# Mutating a minibinder against a DUF3368 protein

The target is a DUF3368 domain-containing protein from Flavobacteriaceae.

Target sequence: MLSLEENKHICLDSCSIINLINGGYLEEVLLIPNYVFVIGPSVYDEVSKILSQKEIVDHFISMGKLHEFSDDIDIEMMDSLFSQYNLGDGETESVTMSIENNFEICVDDKSARRMAEENIGAEKTMGSLRLLKFTVEKSLIECFEAFRAYELMINEGGFLPKGIPRNYFCKAS

Starting binder: MEDRSLPFDYRFRNRDSRKVRRFLIKLQRLIKEFEGGDGPDYDDLMRRLKWLLKQFKAFMRKNGDDDEDYDFEEALFAYFK

A model of the two together, with the target as the first chain:
Amino acid sequence: MLSLEENKHICLDSCSIINLINGGYLEEVLLIPNYVFVIGPSVYDEVSKILSQKEIVDHFISMGKLHEFSDDIDIEMMDSLFSQYNLGDGETESVTMSIENNFEICVDDKSARRMAEENIGAEKTMGSLRLLKFTVEKSLIECFEAFRAYELMINEGGFLPKGIPRNYFCKAS
Amino acid sequence: MEDRSLPFDYRFRNRDSRKVRRFLIKLQRLIKEFEGGDGPDYDDLMRRLKWLLKQFKAFMRKNGDDDEDYDFEEALFAYFK
Repeated sequence: MLSLEENKHICLDSCSIINLINGGYLEEVLLIPNYVFVIGPSVYDEVSKILSQKEIVDHFISMGKLHEFSDDIDIEMMDSLFSQYNLGDGETESVTMSIENNFEICVDDKSARRMAEENIGAEKTMGSLRLLKFTVEKSLIECFEAFRAYELMINEGGFLPKGIPRNYFCKAS
Repeated sequence: MEDRSLPFDYRFRNRDSRKVRRFLIKLQRLIKEFEGGDGPDYDDLMRRLKWLLKQFKAFMRKNGDDDEDYDFEEALFAYFK
């Protein structure tokens, strides 16, 4: 019994949760089994700058599908990472949380991905397109819908690889 | 050893929590680093204070005590002016 209830905690940075909102399938991503999705307070503040994003995030937090991290985060570690990488508060905070709590992380920005890989490893680092593909693999959306979400993310200015073919989402990992 | 003076006006006293006291202790440590010798500059202090404030607000939201009418950031910055 216990071996089937392995929950993985995954921290979403600002860019990745905004991309998933823009793609239109955030709810289905949050329903991926055996994942607990977490955002830090800096990410919460960033999404709160746009009312429609805040309303979506607050809704999923109230439903228990998304979790805002409310425990202590090491300010000295954040400062060390900020000094080394000079990235935003959300990325710095998310990597700090992941180090301290052994979370996986979803980041889309290339520099943020490098910081995450260097500090928690490539096996614990992913992008929002990988989450969309997992959503297809779990039969929560169709692969055509995942490709449409990708197109919407690109059209809204998401920092994502261009030229991803439609069949990327239809192939098994 | 610990400085328990509050840098801003708080009107609720019926829920003294260890988290509120820990926040104030971390705040006092940052102030002492700023005042001591070659401590962090003003911009570095403000960045660290903003991080601490965001964490405290997240704790308050989880406990249903997020008072958006009281601007902790403005009160804190007035204390340091």

Every structure and binding outcome here was predicted by computation, not measured.

Round 1. Leu30Ile left predicted affinity essentially unaltered. Neither side chain at this position in the binder's first helix made steady contact with the target, so the swap had little to act on. The starting sequence remained the working design.

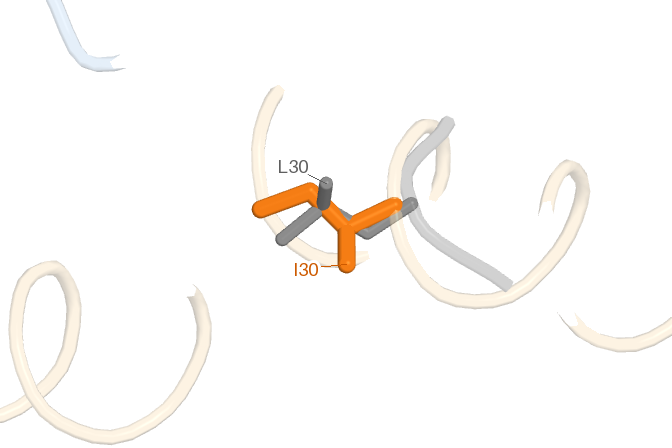
Leu30Ile, with no target residue near enough to draw; close-ups show old side chains in gray, new ones in orange and target residues in blue. These views use one predicted model apiece and draw its polar contacts as dashes; a bond that most other predictions lack is treated as absent in the text.

Round 2. With Arg47Tyr/Gln55Met, predicted engagement faded sharply, and no reliable bound structure emerged. On the binder's second helix, Arg47 had formed a salt bridge with target Asp79 and rested against Phe82, while Gln55 had packed on target Ile73 and hydrogen-bonded to its backbone. Methionine cannot replace that bond well, which may have mattered, but either mutation could have been responsible. Both were dropped.

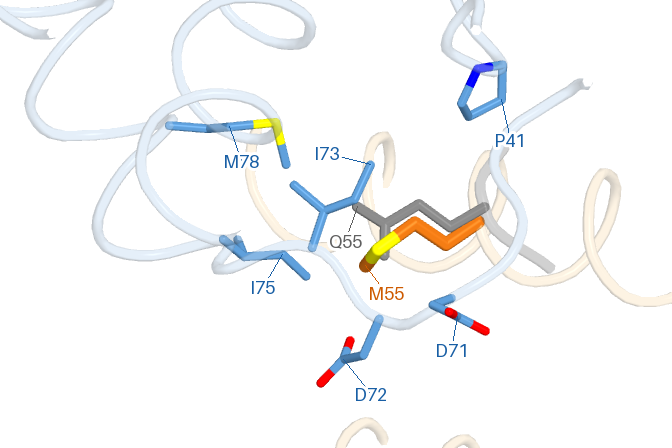
Gln55Met near target Asp72, Ile73 and Ile75.

Round 3. Adding Trp51Ile/Lys54Ser/Gln55Tyr/Ala58Asn made modelled binding far weaker, leaving no credible complex. All four sit on the second helix. Trp51 had lain against target Ile75, Met78, Asp79 and Phe82 and hydrogen-bonded to Asp89. Lys54 had touched Ser42 and Asp45 and paired with Asp89, and Ala58 had nestled against Pro41, Glu68 and Ser70. Isoleucine offers neither tryptophan's broad ring nor its hydrogen-bond donor, but with Gln55 also replaced, no single cause stood out. The set was discarded.

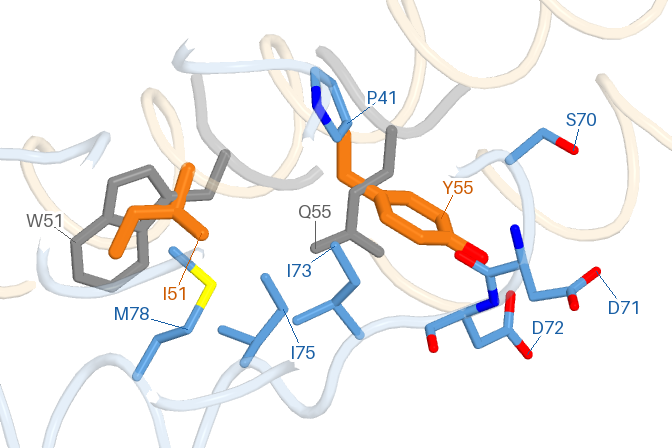
Gln55Tyr and Trp51Ile overlaid on the earlier complex, near target Ile73, Ile75 and Met78.

Round 4. Arg48Trp/Gln55Phe rendered the binder much less potent in the prediction, with no dependable placement on the target. Arg48, also on the second helix, had leaned on target Ile75 and paired with Asp79. The aromatic replacements could supply neither its charge nor the amide of Gln55, a plausible reason for the loss. Neither was kept.

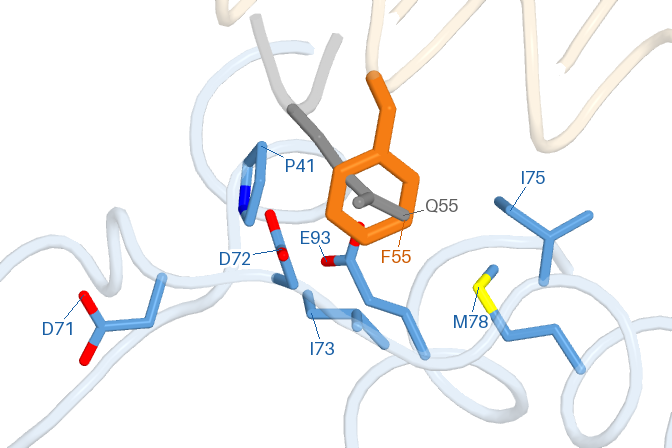
Gln55Phe overlaid on the earlier complex, near target Pro41, Ile73 and Met78.

Round 5. Phe59Pro appeared to compromise predicted binding severely and was rejected. Phe59 had only grazed target Ser70, yet the variant had no convincing bound position. Proline lacks the backbone NH that a helix needs, so it probably distorted the second helix, which carried most of the interface.

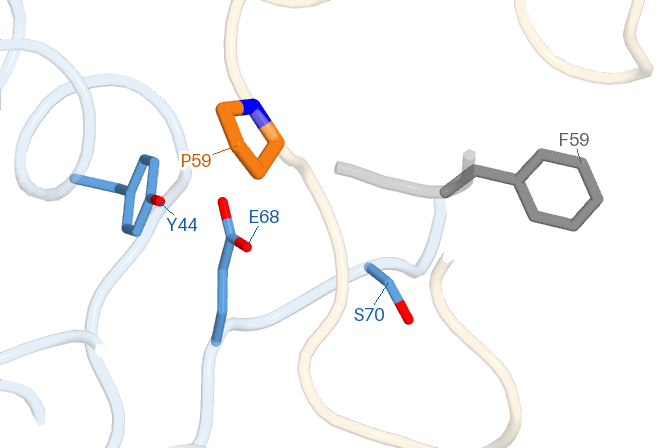
Phe59Pro overlaid on the earlier complex, near target Tyr44, Glu68 and Ser70.

Round 6. Arg48Lys increased the binder's predicted affinity. Arginine had packed on target Ile75 and formed a salt bridge with Asp79. Lysine packed on Asp79 instead, kept that bridge and added one to Glu76. Its slimmer, flexible side chain may have settled more easily between these acids. This became the working design.

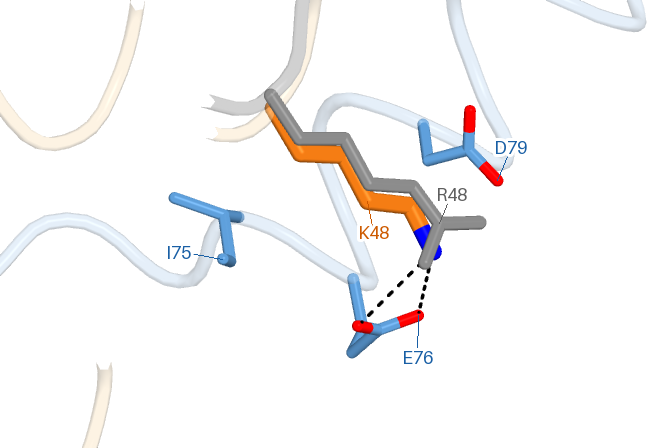
Arg48Lys beside target Ile75, Glu76 and Asp79.

Round 7. For Arg22His/Arg47Tyr/Lys54Pro/Arg61Thr, predicted affinity fell steeply, and no trustworthy complex formed. Arg22, on the first helix, had paired with target Asp72, and Arg47 and Lys54 with Asp79 and Asp89. Arg61, on the second helix, had paired with target Glu68 while lying against Tyr44. Stripping positive charge from beside an acidic surface and putting proline in a helix could each have hurt. The set was dropped.

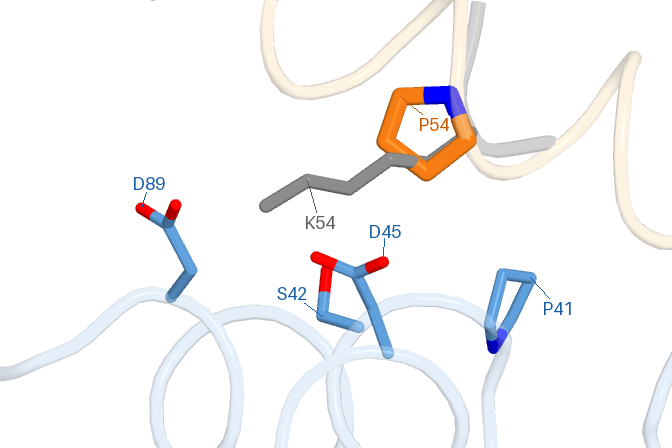
Lys54Pro overlaid on the earlier complex, near target Ser42, Asp45 and Asp89.

Round 8. The Lys19Arg/Lys62Gln variant's engagement was predicted to hold steady. On the first helix, position 19 traded a salt bridge with target Asp71 for one with Asp72. On the second, Gln62 kept lysine's packing on target Ser70 and added hydrogen bonds to that serine and the Glu68 backbone. These brought no clear gain, so the working design stood.

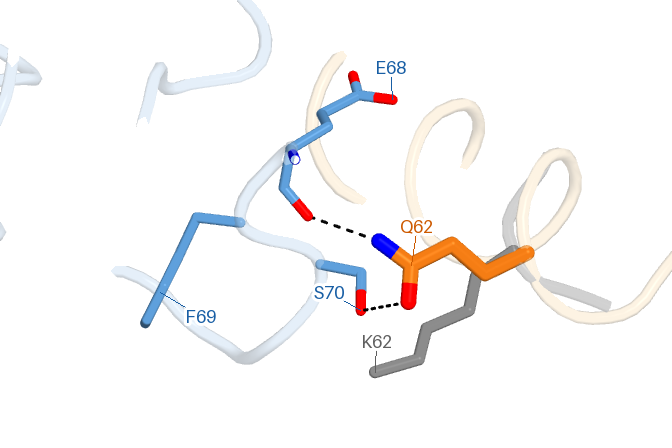
Lys62Gln beside target Glu68, Phe69 and Ser70.

Round 9. Adding Lys62Gln alone made no real difference to expected binding. Glutamine again packed on target Ser70 and hydrogen-bonded to it, this time without the bond to Glu68. A new hydrogen bond often just replaces one to water, which may explain the flat result. Lys62 stayed.

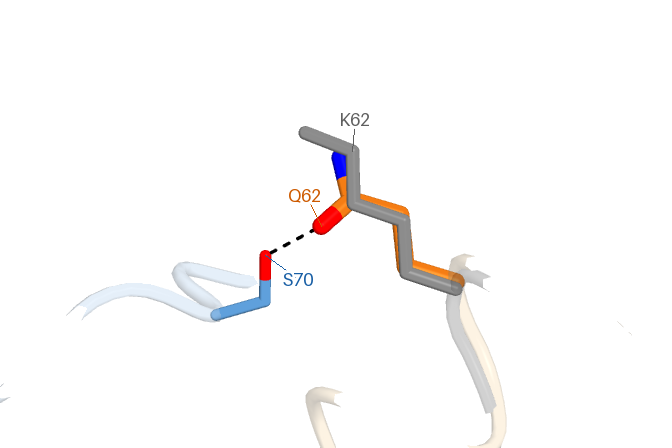
Lys62Gln beside target Ser70.

Round 10. Leu30Ile/Arg47Lys/Arg61Asn/Glu68Met left the binder far less potent in the model, with no reliable bound arrangement. Leu30 had only brushed target Ile75, and the binder's own Glu68, on its third helix, had been similarly peripheral. Lysine preserved the charge at 47, but asparagine at 61 was short and neutral where arginine had reached target Tyr44 and Glu68. That made it a suspect, though an unproven one. Nothing was carried forward.

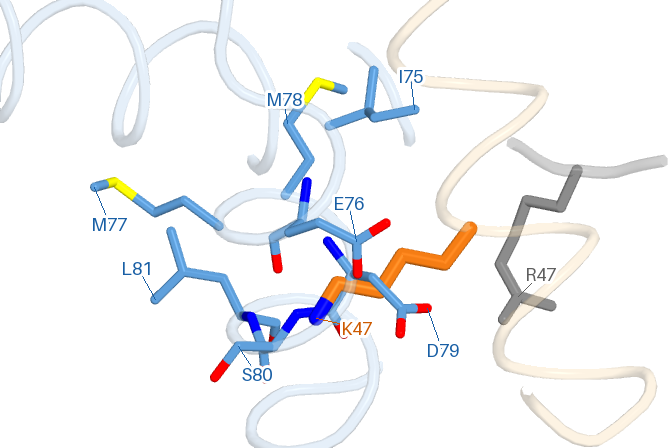
Arg47Lys overlaid on the earlier complex, near target Glu76, Met78 and Asp79.

Round 11. Lys19Arg/Asp69Ala appeared to boost predicted binding and entered the working design. Arg19 again paired with target Asp72 in place of Asp71, while Lys62 lost its contact with Ser70. Position 69, on the third helix, had no steady target contact before or after. Since the same Arg19 bridge had come without a gain in round 8, the contacts did not explain this one. Removing a negative charge may have eased repulsion from the acidic target, but Asp69Ala was never tried alone.

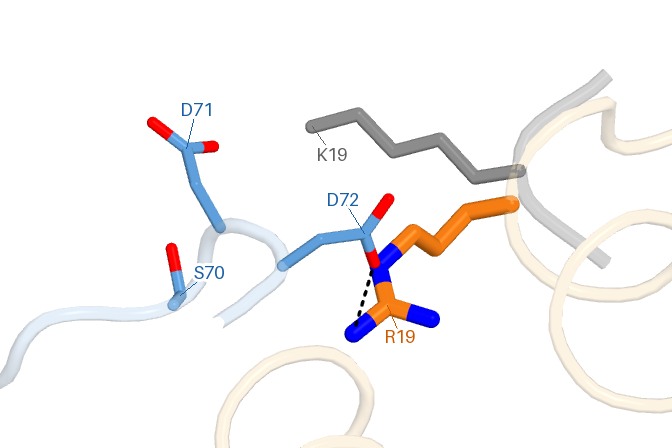
Lys19Arg near target Ser70, Asp71 and Asp72.

Round 12. Ala58Gly decreased the binder's computed affinity. Alanine had fitted against target Pro41, Glu68 and Ser70, which glycine scarcely reached, and a new hydrogen bond from Lys62 to Ser70 did not compensate. The methyl group probably filled a small space, and glycine also tends to loosen helices. Ala58 stayed.

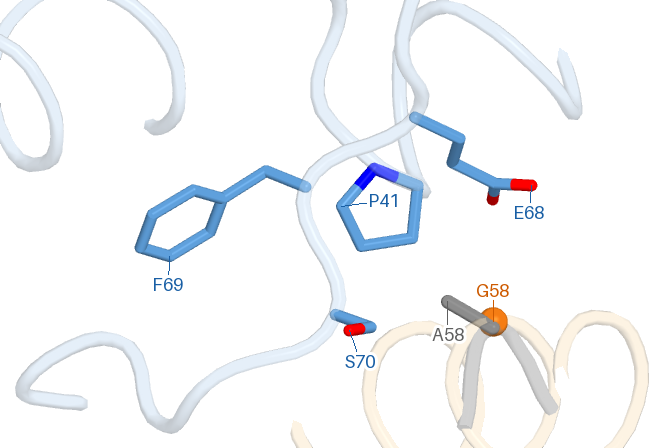
Ala58Gly near target Pro41, Glu68 and Ser70.

Round 13. With Gly37Ala/Arg47Leu/Lys54Thr/Phe80Ala, predicted affinity improved. Leu47 gave up the salt bridge to target Asp79 but kept the contact with Phe82, a natural partner for a hydrophobic side chain. Thr54 packed on target Pro41, where lysine had touched Ser42 and paired with Asp89, and the binder's Lys50 took over that pairing. Positions 37, in a loop, and 80, on the third helix, made no steady target contact either way. Elsewhere, Lys62 regained its packing on Ser70, Ala58 lost its own, and Lys48 lost its bridge to Asp79, which now lay close to the binder's Asp44. Better nonpolar packing may have outweighed the losses, but no mutation could be credited individually. All four joined the working design.

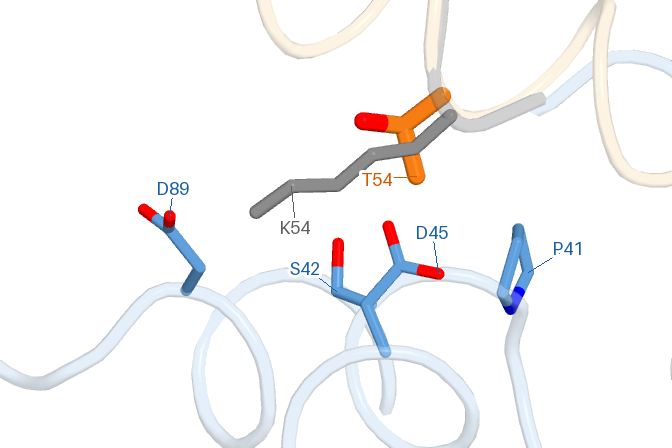
Lys54Thr near target Pro41, Ser42, Asp45 and Asp89.

Round 14. With Pro40Gly/Asp44Arg, both on the second helix, modelled engagement remained about level. Position 40 made no steady target contact with either residue. Arg44 replaced a like-charge pairing with packing and a salt bridge to target Asp79. The contacts did not explain why this brought no gain, and the pair was left out.

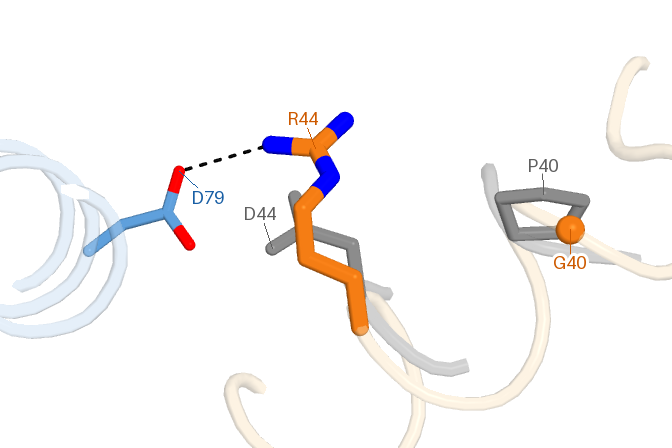
Asp44Arg and Pro40Gly, shown with target Asp79.

Round 15. Adding Lys26Ile/Lys48Arg/Thr54Ser/Phe59Tyr weakened predicted binding. On the first helix, Ile26 lost lysine's salt bridge to target Asp72. Ser54 exchanged packing on Pro41 for hydrogen bonds to its backbone and to Asp45. Arg48 matched lysine's current contacts, packing on Ile75 and Asp79 and pairing with Glu76, so that bridge was not unique to lysine. Tyr59, like phenylalanine, only skimmed Ser70. The lost Asp72 bridge or Pro41 packing may have been responsible, and the set was rejected.

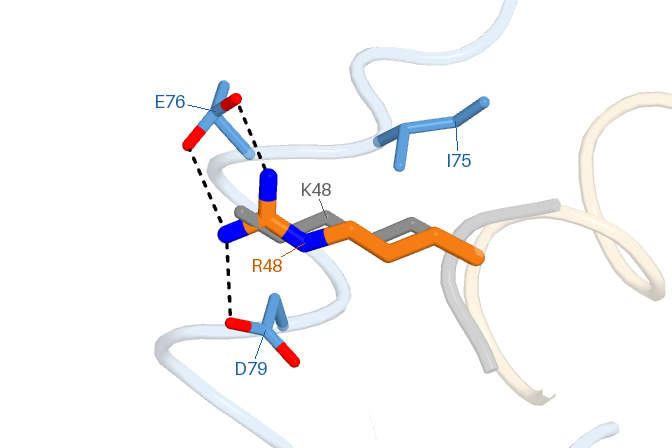
Lys48Arg beside target Ile75, Glu76 and Asp79.

The best design overall came from round 13 and carried Lys19Arg/Gly37Ala/Arg47Leu/Arg48Lys/Lys54Thr/Asp69Ala/Phe80Ala. It was predicted to bind far better than the starting sequence, with a confidently modelled interface.

Final binder: MEDRSLPFDYRFRNRDSRRVRRFLIKLQRLIKEFEGADGPDYDDLMLKLKWLLTQFKAFMRKNGDDDEAYDFEEALFAYAK

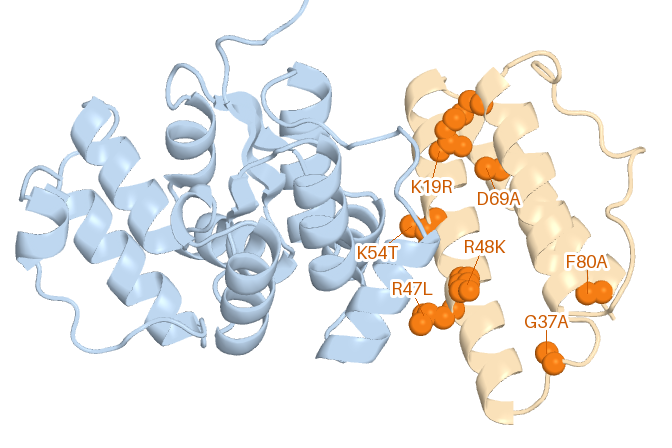
The final complex, with the target in pale blue, the binder in pale orange and side chains that differ from the start as orange spheres.

For this target, the predictions favor an intact second helix with a well-packed center. That means a broad aromatic Trp51 against target Ile75, Met78 and Phe82, Gln55 bonding to the Ile73 backbone, and a small Ala58 against Pro41. Hydrophobic Leu47 beside Phe82 and compact Thr54 beside Pro41 also suited the site, though they arrived together with other changes.

Around that center, the models favor positive side chains facing the target's acids: Arg19, Arg22 and Lys26 at Asp72, Lys48 at Glu76, Lys50 at Asp89 and Arg61 at Glu68. Lysine beat arginine at 48 when tested alone, while added polar contacts at 44 and 62 brought no clear benefit. The predictions argue against proline within the contact stretch of the second helix and against glycine at 58. Replacing Trp51, Gln55 or Arg61 also looks risky, although each was only ever changed alongside other residues.